The target was an NAD-dependent epimerase/dehydratase from Pseudomonadota.

Target sequence: MPGTIYNYGADAFPVLHEDAPQHPRTRKGAIRVELERRLQAAGAQGVRTIVVRAGDFFGPRAGNNWFSLGLVKPGRPVSAISLPGRRGVGHQWSYLPDVACAMVALIERRDTLEAFARFHLGGHWDADGTQLAQAVCRVAQRHGLRPVLRRFPWWLVWAASPFVATLRELLEMRYLWRVPIRMDNARVTAVLGREPLTPLDTAVEATLAGLGCLR

Starting binder sequence: MDEIYKKALKLLDKYNPDTPIPAPYKKDGEGWALFAGINPFMTDEEMFDLVDDVIEKAKNGEDYDF

Here is the predicted structure of the unmutated complex.
């Protein structure tokens, strides 16, 4: 999978295990379930699969994600950081090089895995919903920038959504920011010993530098 | 930098930097699909095309050496 919480519904929250019921709340969630079904079905054709599910991505060259939508604009110095979530609501983030490390580590152990093997990563758990944004602020300030923290303009998205399909899709995903949903990494930890995890400020600095957001 | 991290960076460099495309890998007649990280803003068609492409490459034994 695309490291998705979207496969799951409220009967699996707040801590997701790989075998939890997949009763998605959204059309995007239903499509993600179908994508994994296709991967599993490929086993009849001799294709074995390792699926790594993770939180919202960020990374040095990753431009199409919540980090690049709300916290920064690639190619622009960090300025206004718009958070989709609420203070006190935890959110799970995944640094793409750490995800790739997990994928490489799992394929090196492939002989011990099932034909359709699924793993959840814990990533960077932002327990109060502000820790990633604060790391962006710290890194930006060290580089002479003056970021401001703002709330994501959900009211504008809602007001414009009757006219724009993309904004309606964003509203569909808002629930991910209103409840604390995290993945349990016990399965990947049992295989690898520990989940690959870069310290948060290091990951944020590499991301901002790679996206061209540090003057 | 440990060896796994170097291989991980090669994986990210070789495939779509917005979403790591799983590397097809063939050994002993078995194709493998590593699959992680489709961004939430891909269209439905792009997502299906990505998965079908990875499966087809894995079946055909396209190599990825990390």
């Amino acid at each position: 999978m695309p490291g998705t919480i979207y496969n799951y519904g409220a009967d699996a929250f707040p801590v997701l295990h790989e075998d939890a019921p997949q009763h998605p709340r959204t059309r995007k969630g239903a499509i993600r379930v179908e994508l994994e079904r296709r991967l599993q079905a490929a086993g009849a054709q001799g294709v074995r699969t390792i699926v790594v599910r993770a939180g919202d991505f960020f990374g040095p060259r990753a431009g199409n994600n919540w980090f690049s939508l709300g916290l920064v604009k690639p190619g622009r110095p960090v300025s206004a950081i718009s958070l989709p979530g609420r203070r006190g609501v935890g959110h799970q983030w995944s640094y793409l090089p750490d995800v790739a490390c997990a994928m490489v580590a799992l394929i090196e152990r492939r002989d011990t895995l099932e034909a359709f093997a699924r793993f959840h990563l814990g990533g960077h758990w932002d327990a109060d919903g502000t820790q990633l944004a604060q790391a962006v602020c710290r890194v930006a300030q060290r580089h002479g920038l003056r970021p401001v923290l703002r709330r994501f303009p959900w009211w504008l998205v809602w007001a414009a959504s009757p006219f724009v399909a993309t904004l309606r899709e964003l509203l569909e995903m808002r629930y991910l920011w209103r409840v604390p949903i995290r993945m349990d990494n016990a399965r990947v930890t049992a295989v690898l010993g520990r989940e690959p995890l870069t310290p948060l400020d290091t990951a944020v600095e590499a991301t901002l530098a790679g996206l061209g957001c540090l003057r | 930098m440990d060896e796994i991290y170097k291989k991980a960076l090669k994986l990210l460099d070789k495939y779509n930097p917005d979403t790591p495309i799983p590397a097809p890998y063939k050994k002993d007649g078995e194709g493998w699909a590593l699959f992680a990280g489709i961004n939430p803003f891909m269209t439905d068609e792009e997502m299906f095309d990505l998965v079908d492409d990875v499966i087809e490459k894995a079946k055909n034994g396209e190599d990825y050496d990390f």

All structures and outcomes here were predicted rather than measured, so real binding may differ.

## Variant 1

Changing binder Ala8 to Val and Asp44 to Gln was predicted to impair binding. Ala8 had sat against target Ala100 and Cys101, while Asp44 had formed a salt bridge with target Arg27. The variant could not be placed reliably, leaving crowding and the lost charge as possible causes.

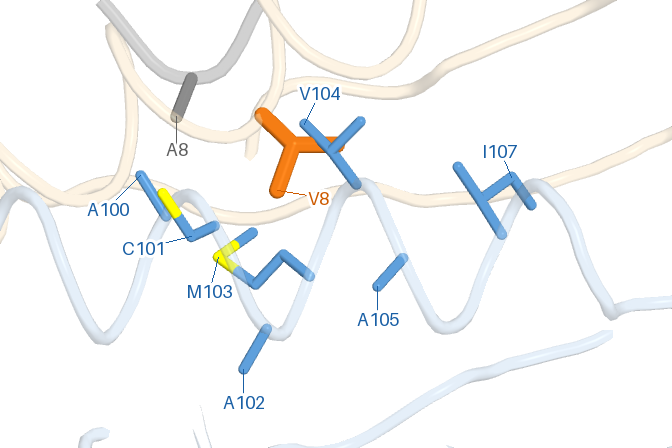
Binder Ala8 to Val, overlaid on the earlier pose near target Ala100 and Cys101, with the old side chain gray, the new one orange and target residues blue. Dashes in these pictures mark polar contacts in a single prediction; only those that persist from model to model count as bonds in the text.

## Variant 2

With binder Asp13 to Ile and Gly37 to Pro, predicted affinity fell. The binding pose became uncertain. Isoleucine could not keep Asp13's salt bridge to target Arg61, and proline may have distorted the binder's second strand, where glycine had only grazed the target.

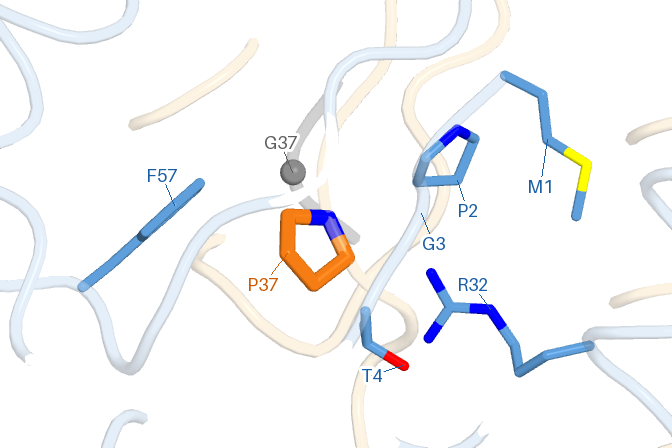
Binder Gly37 to Pro, near target Met1, Pro2 and Phe57.

## Variant 3

Binder Lys27 to Gln and Phe48 to Val were together predicted to be strongly deleterious. No dependable pose emerged. Any relief of repulsion between Lys27 and target Arg110 was probably outweighed by losing the Phe48 ring, which had covered Ile31, Glu34, Leu35 and Arg38 on a target helix.

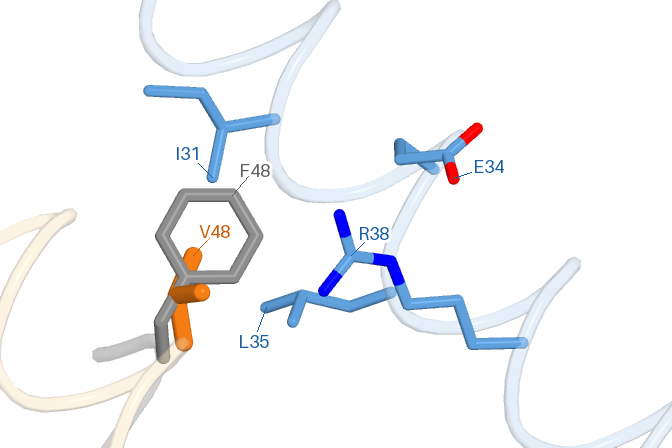
Binder Phe48 to Val, beside target Ile31, Glu34, Leu35 and Arg38.

## Variant 4

Changing binder Leu11 to Lys and Ile38 to Pro made predicted affinity fall sharply. Leu11 had rested on target Ala100 and Met103, and Ile38 on target Pro2. The new pose was unreliable, but a charge on a nonpolar patch and a proline within a strand were both plausible liabilities.

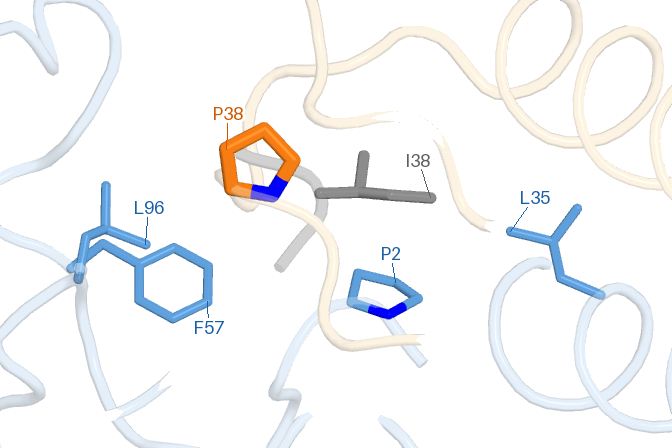
Binder Ile38 to Pro, overlaid on the earlier pose near target Pro2, Leu35 and Phe57.

## Variant 5

The variant carrying Ala33 to Phe and Phe66 to Leu was expected to be a weaker binder. Phe33 reached target Leu39, Val47 and Thr49 but gave up alanine's backbone hydrogen bonds to target Arg48 and Ile50, suggesting that its bulk pried the paired strands apart. Binder position 66 also lost its contact with target Ile107.

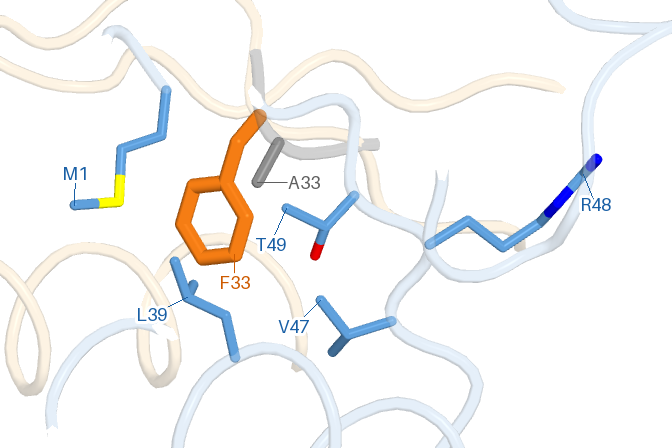
Binder Ala33 to Phe, beside target Leu39, Val47 and Thr49.

## Variant 6

Binder Ala33 to Met with Ile55 to Val was predicted to be harmful. Met33 touched target Leu39 and Val47 and kept the backbone bond to Arg48, but strand pairing with target Ile50 and Val52 was lost. The shorter Val55 also surrendered most of isoleucine's packing against target Leu39 and Ala42.

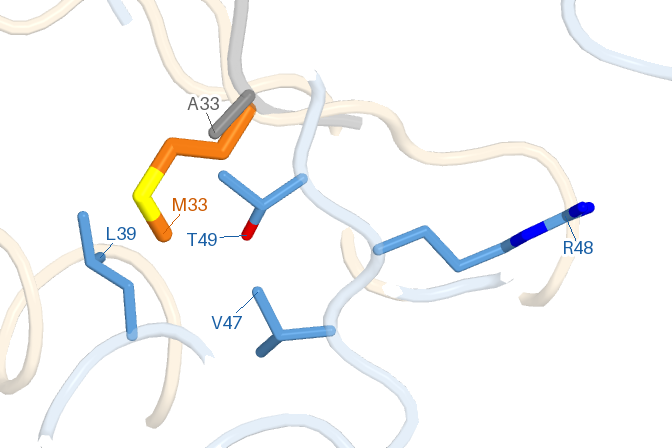
Binder Ala33 to Met, beside target Leu39, Val47 and Arg48.

## Variant 7

Three binder changes, Tyr5 to Asn, Leu11 to Ile and Trp32 to Gln, were predicted to impair binding severely. Tyr5 and Leu11 had lain along the target helix bearing Ala100 and Cys101, while Trp32 had spanned target Arg48, Ile50, Ile107 and Arg110. Losing aromatic surface was a likely cause, though no trustworthy pose was available to confirm it.

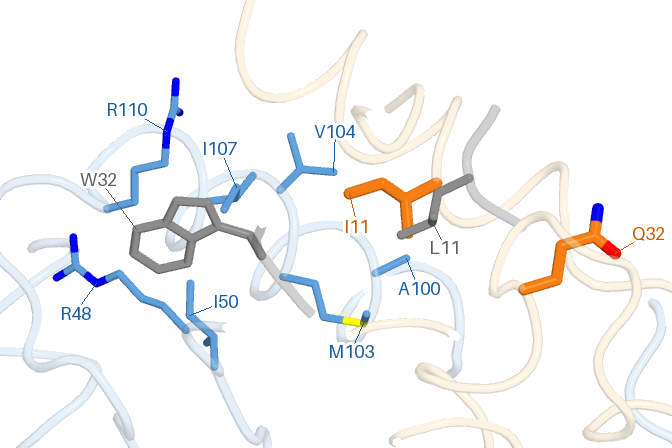
Binder Trp32 to Gln and Leu11 to Ile, overlaid on the earlier pose near target Ile50, Met103 and Ile107.

## Variant 8

After binder Gly31 to Pro and Ala33 to Val, predicted affinity rose, and both changes were carried forward. Pro31 traded a backbone bond to target Gly46 for packing against Val47. Val33 reached target Leu39 while staying hydrogen bonded to Arg48 and Ile50. Valine suits strands and apparently fitted where phenylalanine and methionine had been too large, although its effect was not separated from proline's.

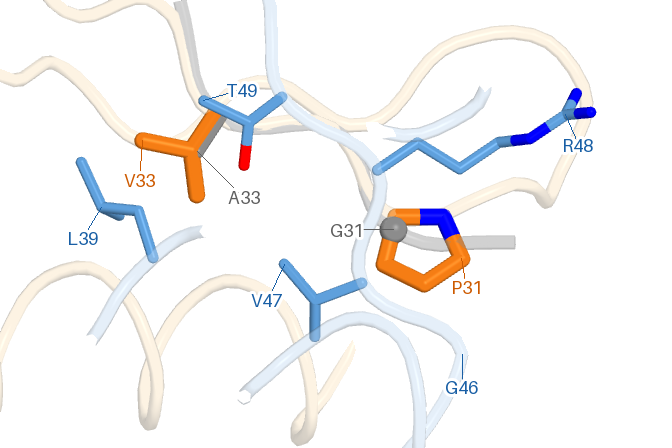
Binder Ala33 to Val and Gly31 to Pro, beside target Leu39, Val47 and Arg48.

## Variant 9

Adding Ala8 to Phe and Met47 to Ile to the best design so far was expected to give a much weaker binder. Phe8 met target Met103, Val104 and Ile107 in a shifted pose, and binder Lys7 lost its salt bridge to target Glu108. The ring probably could not fit in alanine's place. Ile47 kept contact with target Leu35 but not Lys28.

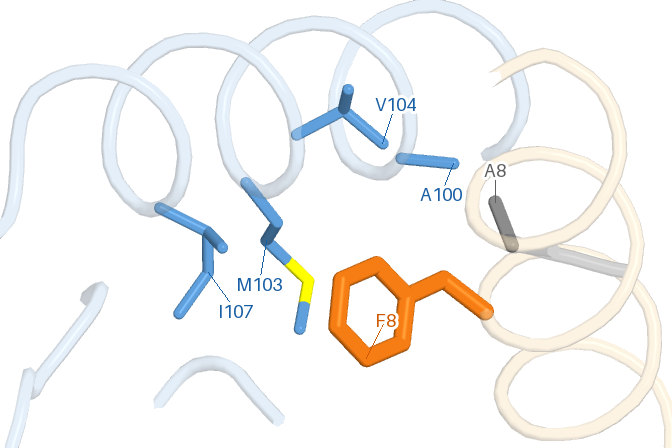
Binder Ala8 to Phe near target Met103, Val104 and Ile107, with the old binder overlaid on the new pose.

## Variant 10

Binder Pro22 to Val and Phe35 to Asp were predicted to improve binding, and both were kept. Asp35 exchanged much of the ring's packing for a salt bridge to target Arg32, despite lying near target Glu36, and preserved the strand pairing. Position 22 made no lasting contact before or after, but neighbouring binder Ile21 gained one with target Ala100, so either change may have helped.

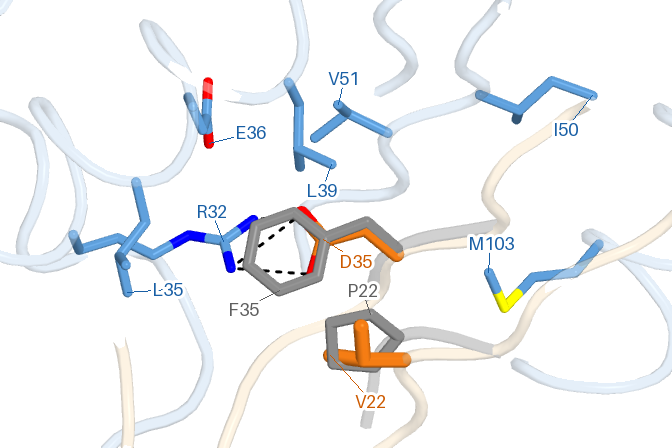
Binder Phe35 to Asp and Pro22 to Val, with target Arg32, Glu36 and Leu39.

## Variant 11

Changing binder Pro17 to Leu and Asn39 to Tyr was predicted to be deleterious. Position 17 remained at the fringe of the interface, while Tyr39 lost asparagine's contact with target Asn64 and only brushed target Met1. The binder's first strand also lost packing against target Phe57 and Ala100, so the larger side chains seemed to cost more than they added.

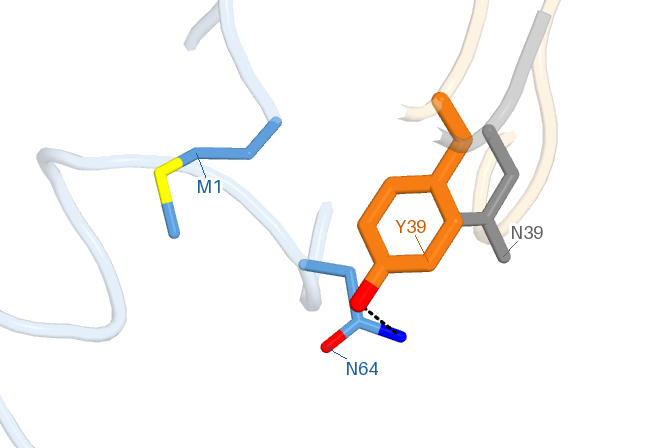
Binder Asn39 to Tyr, with target Met1 and Asn64.

## Variant 12

Binder Tyr15 to Val, Thr19 to Glu and Pro20 to Gly were jointly predicted to be beneficial and joined the best design so far. Their own contacts did not explain this: none engaged the target firmly, and Pro20's packing against target Phe57 disappeared. A more flexible backbone may have helped indirectly, since binder Asp18 gained hydrogen bonds to the backbone of target Gly63 and Asn64, and binder Leu11 regained contact with target Met103.

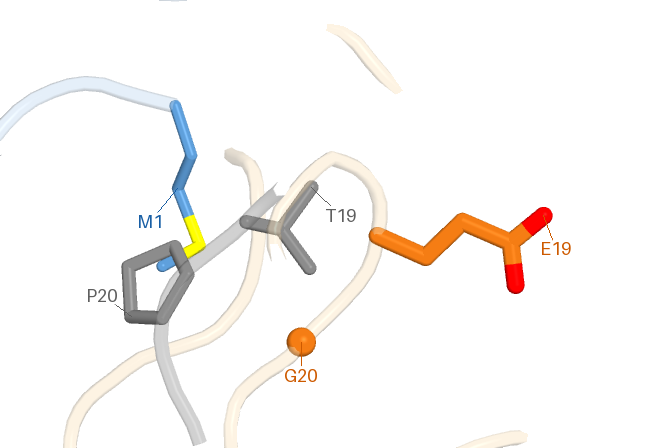
Binder Pro20 to Gly and Thr19 to Glu near target Met1, with the old binder overlaid on the new pose.

## Variant 13

With binder Lys7 to Val, Met47 to Tyr and Lys59 to Tyr, predicted affinity fell steeply. Each position kept some packing, but Val7 lost the salt bridge to target Glu108, Tyr47 the contact with target Ile31, and Tyr59 the hydrogen bond to target Gln45. Binder Asp13 also parted from target Arg61. Any of these losses could have contributed.

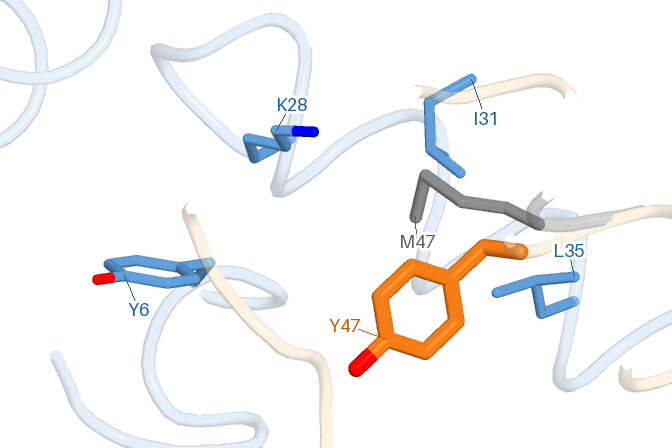
Binder Met47 to Tyr, beside target Lys28, Ile31 and Leu35.

## Variant 14

The combination of binder Ala8 to Leu, Asp18 to Asn and Gly37 to Ala was predicted to be very harmful. The pose shifted, with Leu8 moving from target Ala100 and Cys101 to Met103, again suggesting too little room. Asn18 left target Gly63 and Asn64 for Tyr6, and Ala37 made no stable contact.

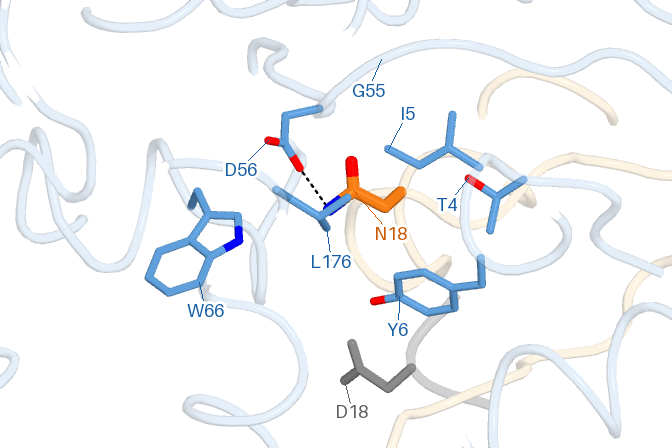
Binder Asp18 to Asn near target Thr4, Ile5 and Tyr6, with the old binder overlaid on the new pose.

## Variant 15

Binder Ile4 to Glu with Asp35 to Val was predicted to be neutral, and neither change was kept. Val35 lost the salt bridge to target Arg32 but retained the strand pairing and contact with target Leu39. Glu4 left target Cys101 and Val104 for Ala105 and a salt bridge with Arg109, close to the like charge of Glu108. Either the effects offset each other or both were small.

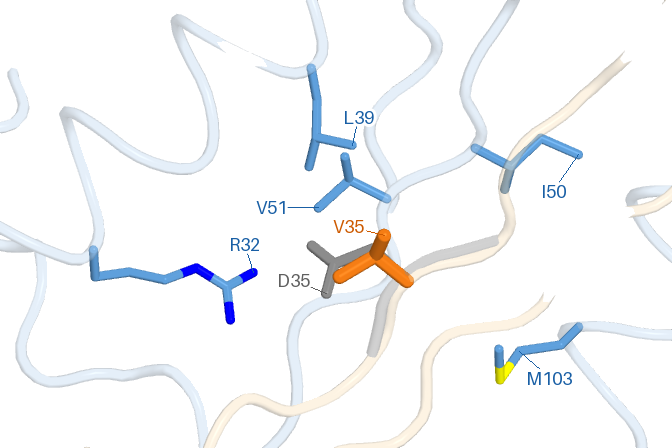
Binder Asp35 to Val, beside target Arg32, Leu39 and Ile50.

## Variant 16

Changing Asp35 to Arg, Ala36 to Leu and Met47 to Leu was expected to yield a far weaker binder. Arg35 lost both the salt bridge to target Arg32 and the backbone bonds to target Ile50 and Val52. Leu36 lost a backbone hydrogen bond to target Thr4, and Leu47 no longer reached target Ile31. Charge repulsion and added bulk may have unseated the strand.

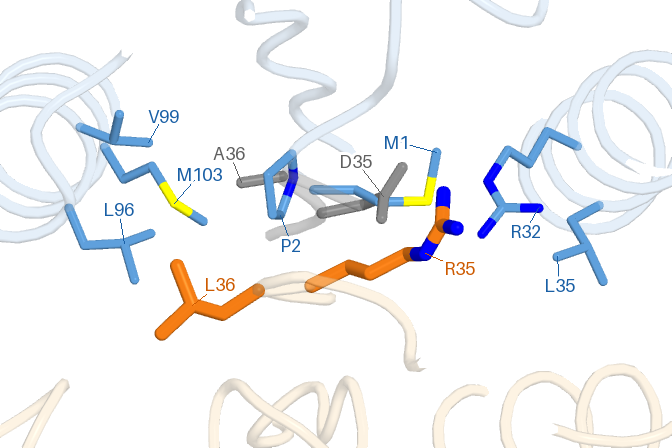
Binder Asp35 to Arg and Ala36 to Leu, near target Arg32, Leu96 and Met103.

## What the target favors

Variant 12 was the best overall and was expected to be a much stronger binder than the start. It carried Tyr15 to Val, Thr19 to Glu, Pro20 to Gly, Pro22 to Val, Gly31 to Pro, Ala33 to Val and Phe35 to Asp.

Final binder sequence: MDEIYKKALKLLDKVNPDEGIVAPYKKDGEPWVLDAGINPFMTDEEMFDLVDDVIEKAKNGEDYDF

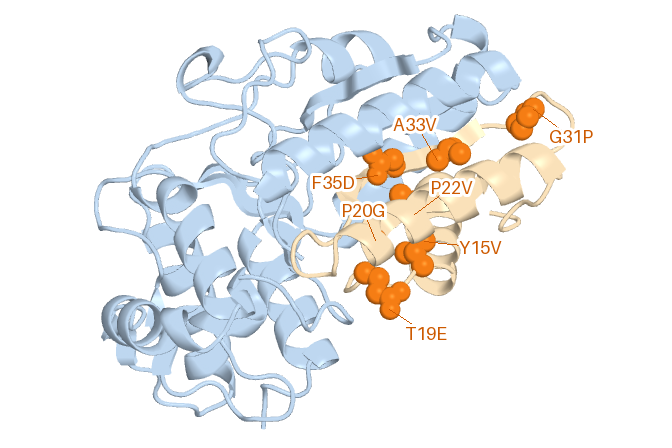
The final complex, with the target pale blue, the binder pale orange and side chains that differ from the start as orange spheres.

Because changes always came in groups, preferences at single positions were inferred. The predictions favored keeping binder residues 31 to 35 paired with the target strand from Arg48 to Val52. That meant proline at 31, a large aromatic at 32 and a compact valine at 33. Position 35 accepted aspartate or valine, so its salt bridge to target Arg32 appeared dispensable.

On the binder's first helix, the predictions favored a small Ala8 and a nonpolar Leu11 against target Ala100 and its neighbours. On the second, they favored a flexible Met47 and an aromatic Phe48 over target Ile31 and Leu35. Around this core, the best design kept salt bridges from binder Lys7, Asp13 and Asp44 to target Glu108, Arg61 and Arg27, respectively, and hydrogen bonds from binder Asp18 to the target loop at Gly63 and Asn64.

The predictions argued against enlarging binder Ala8, placing phenylalanine or methionine at 33, putting arginine at 35 alongside a larger residue at 36, introducing proline at 37 or 38, and replacing Met47 with isoleucine, leucine or tyrosine. New side-chain contacts did not make up for broken strand pairing or a displaced helix.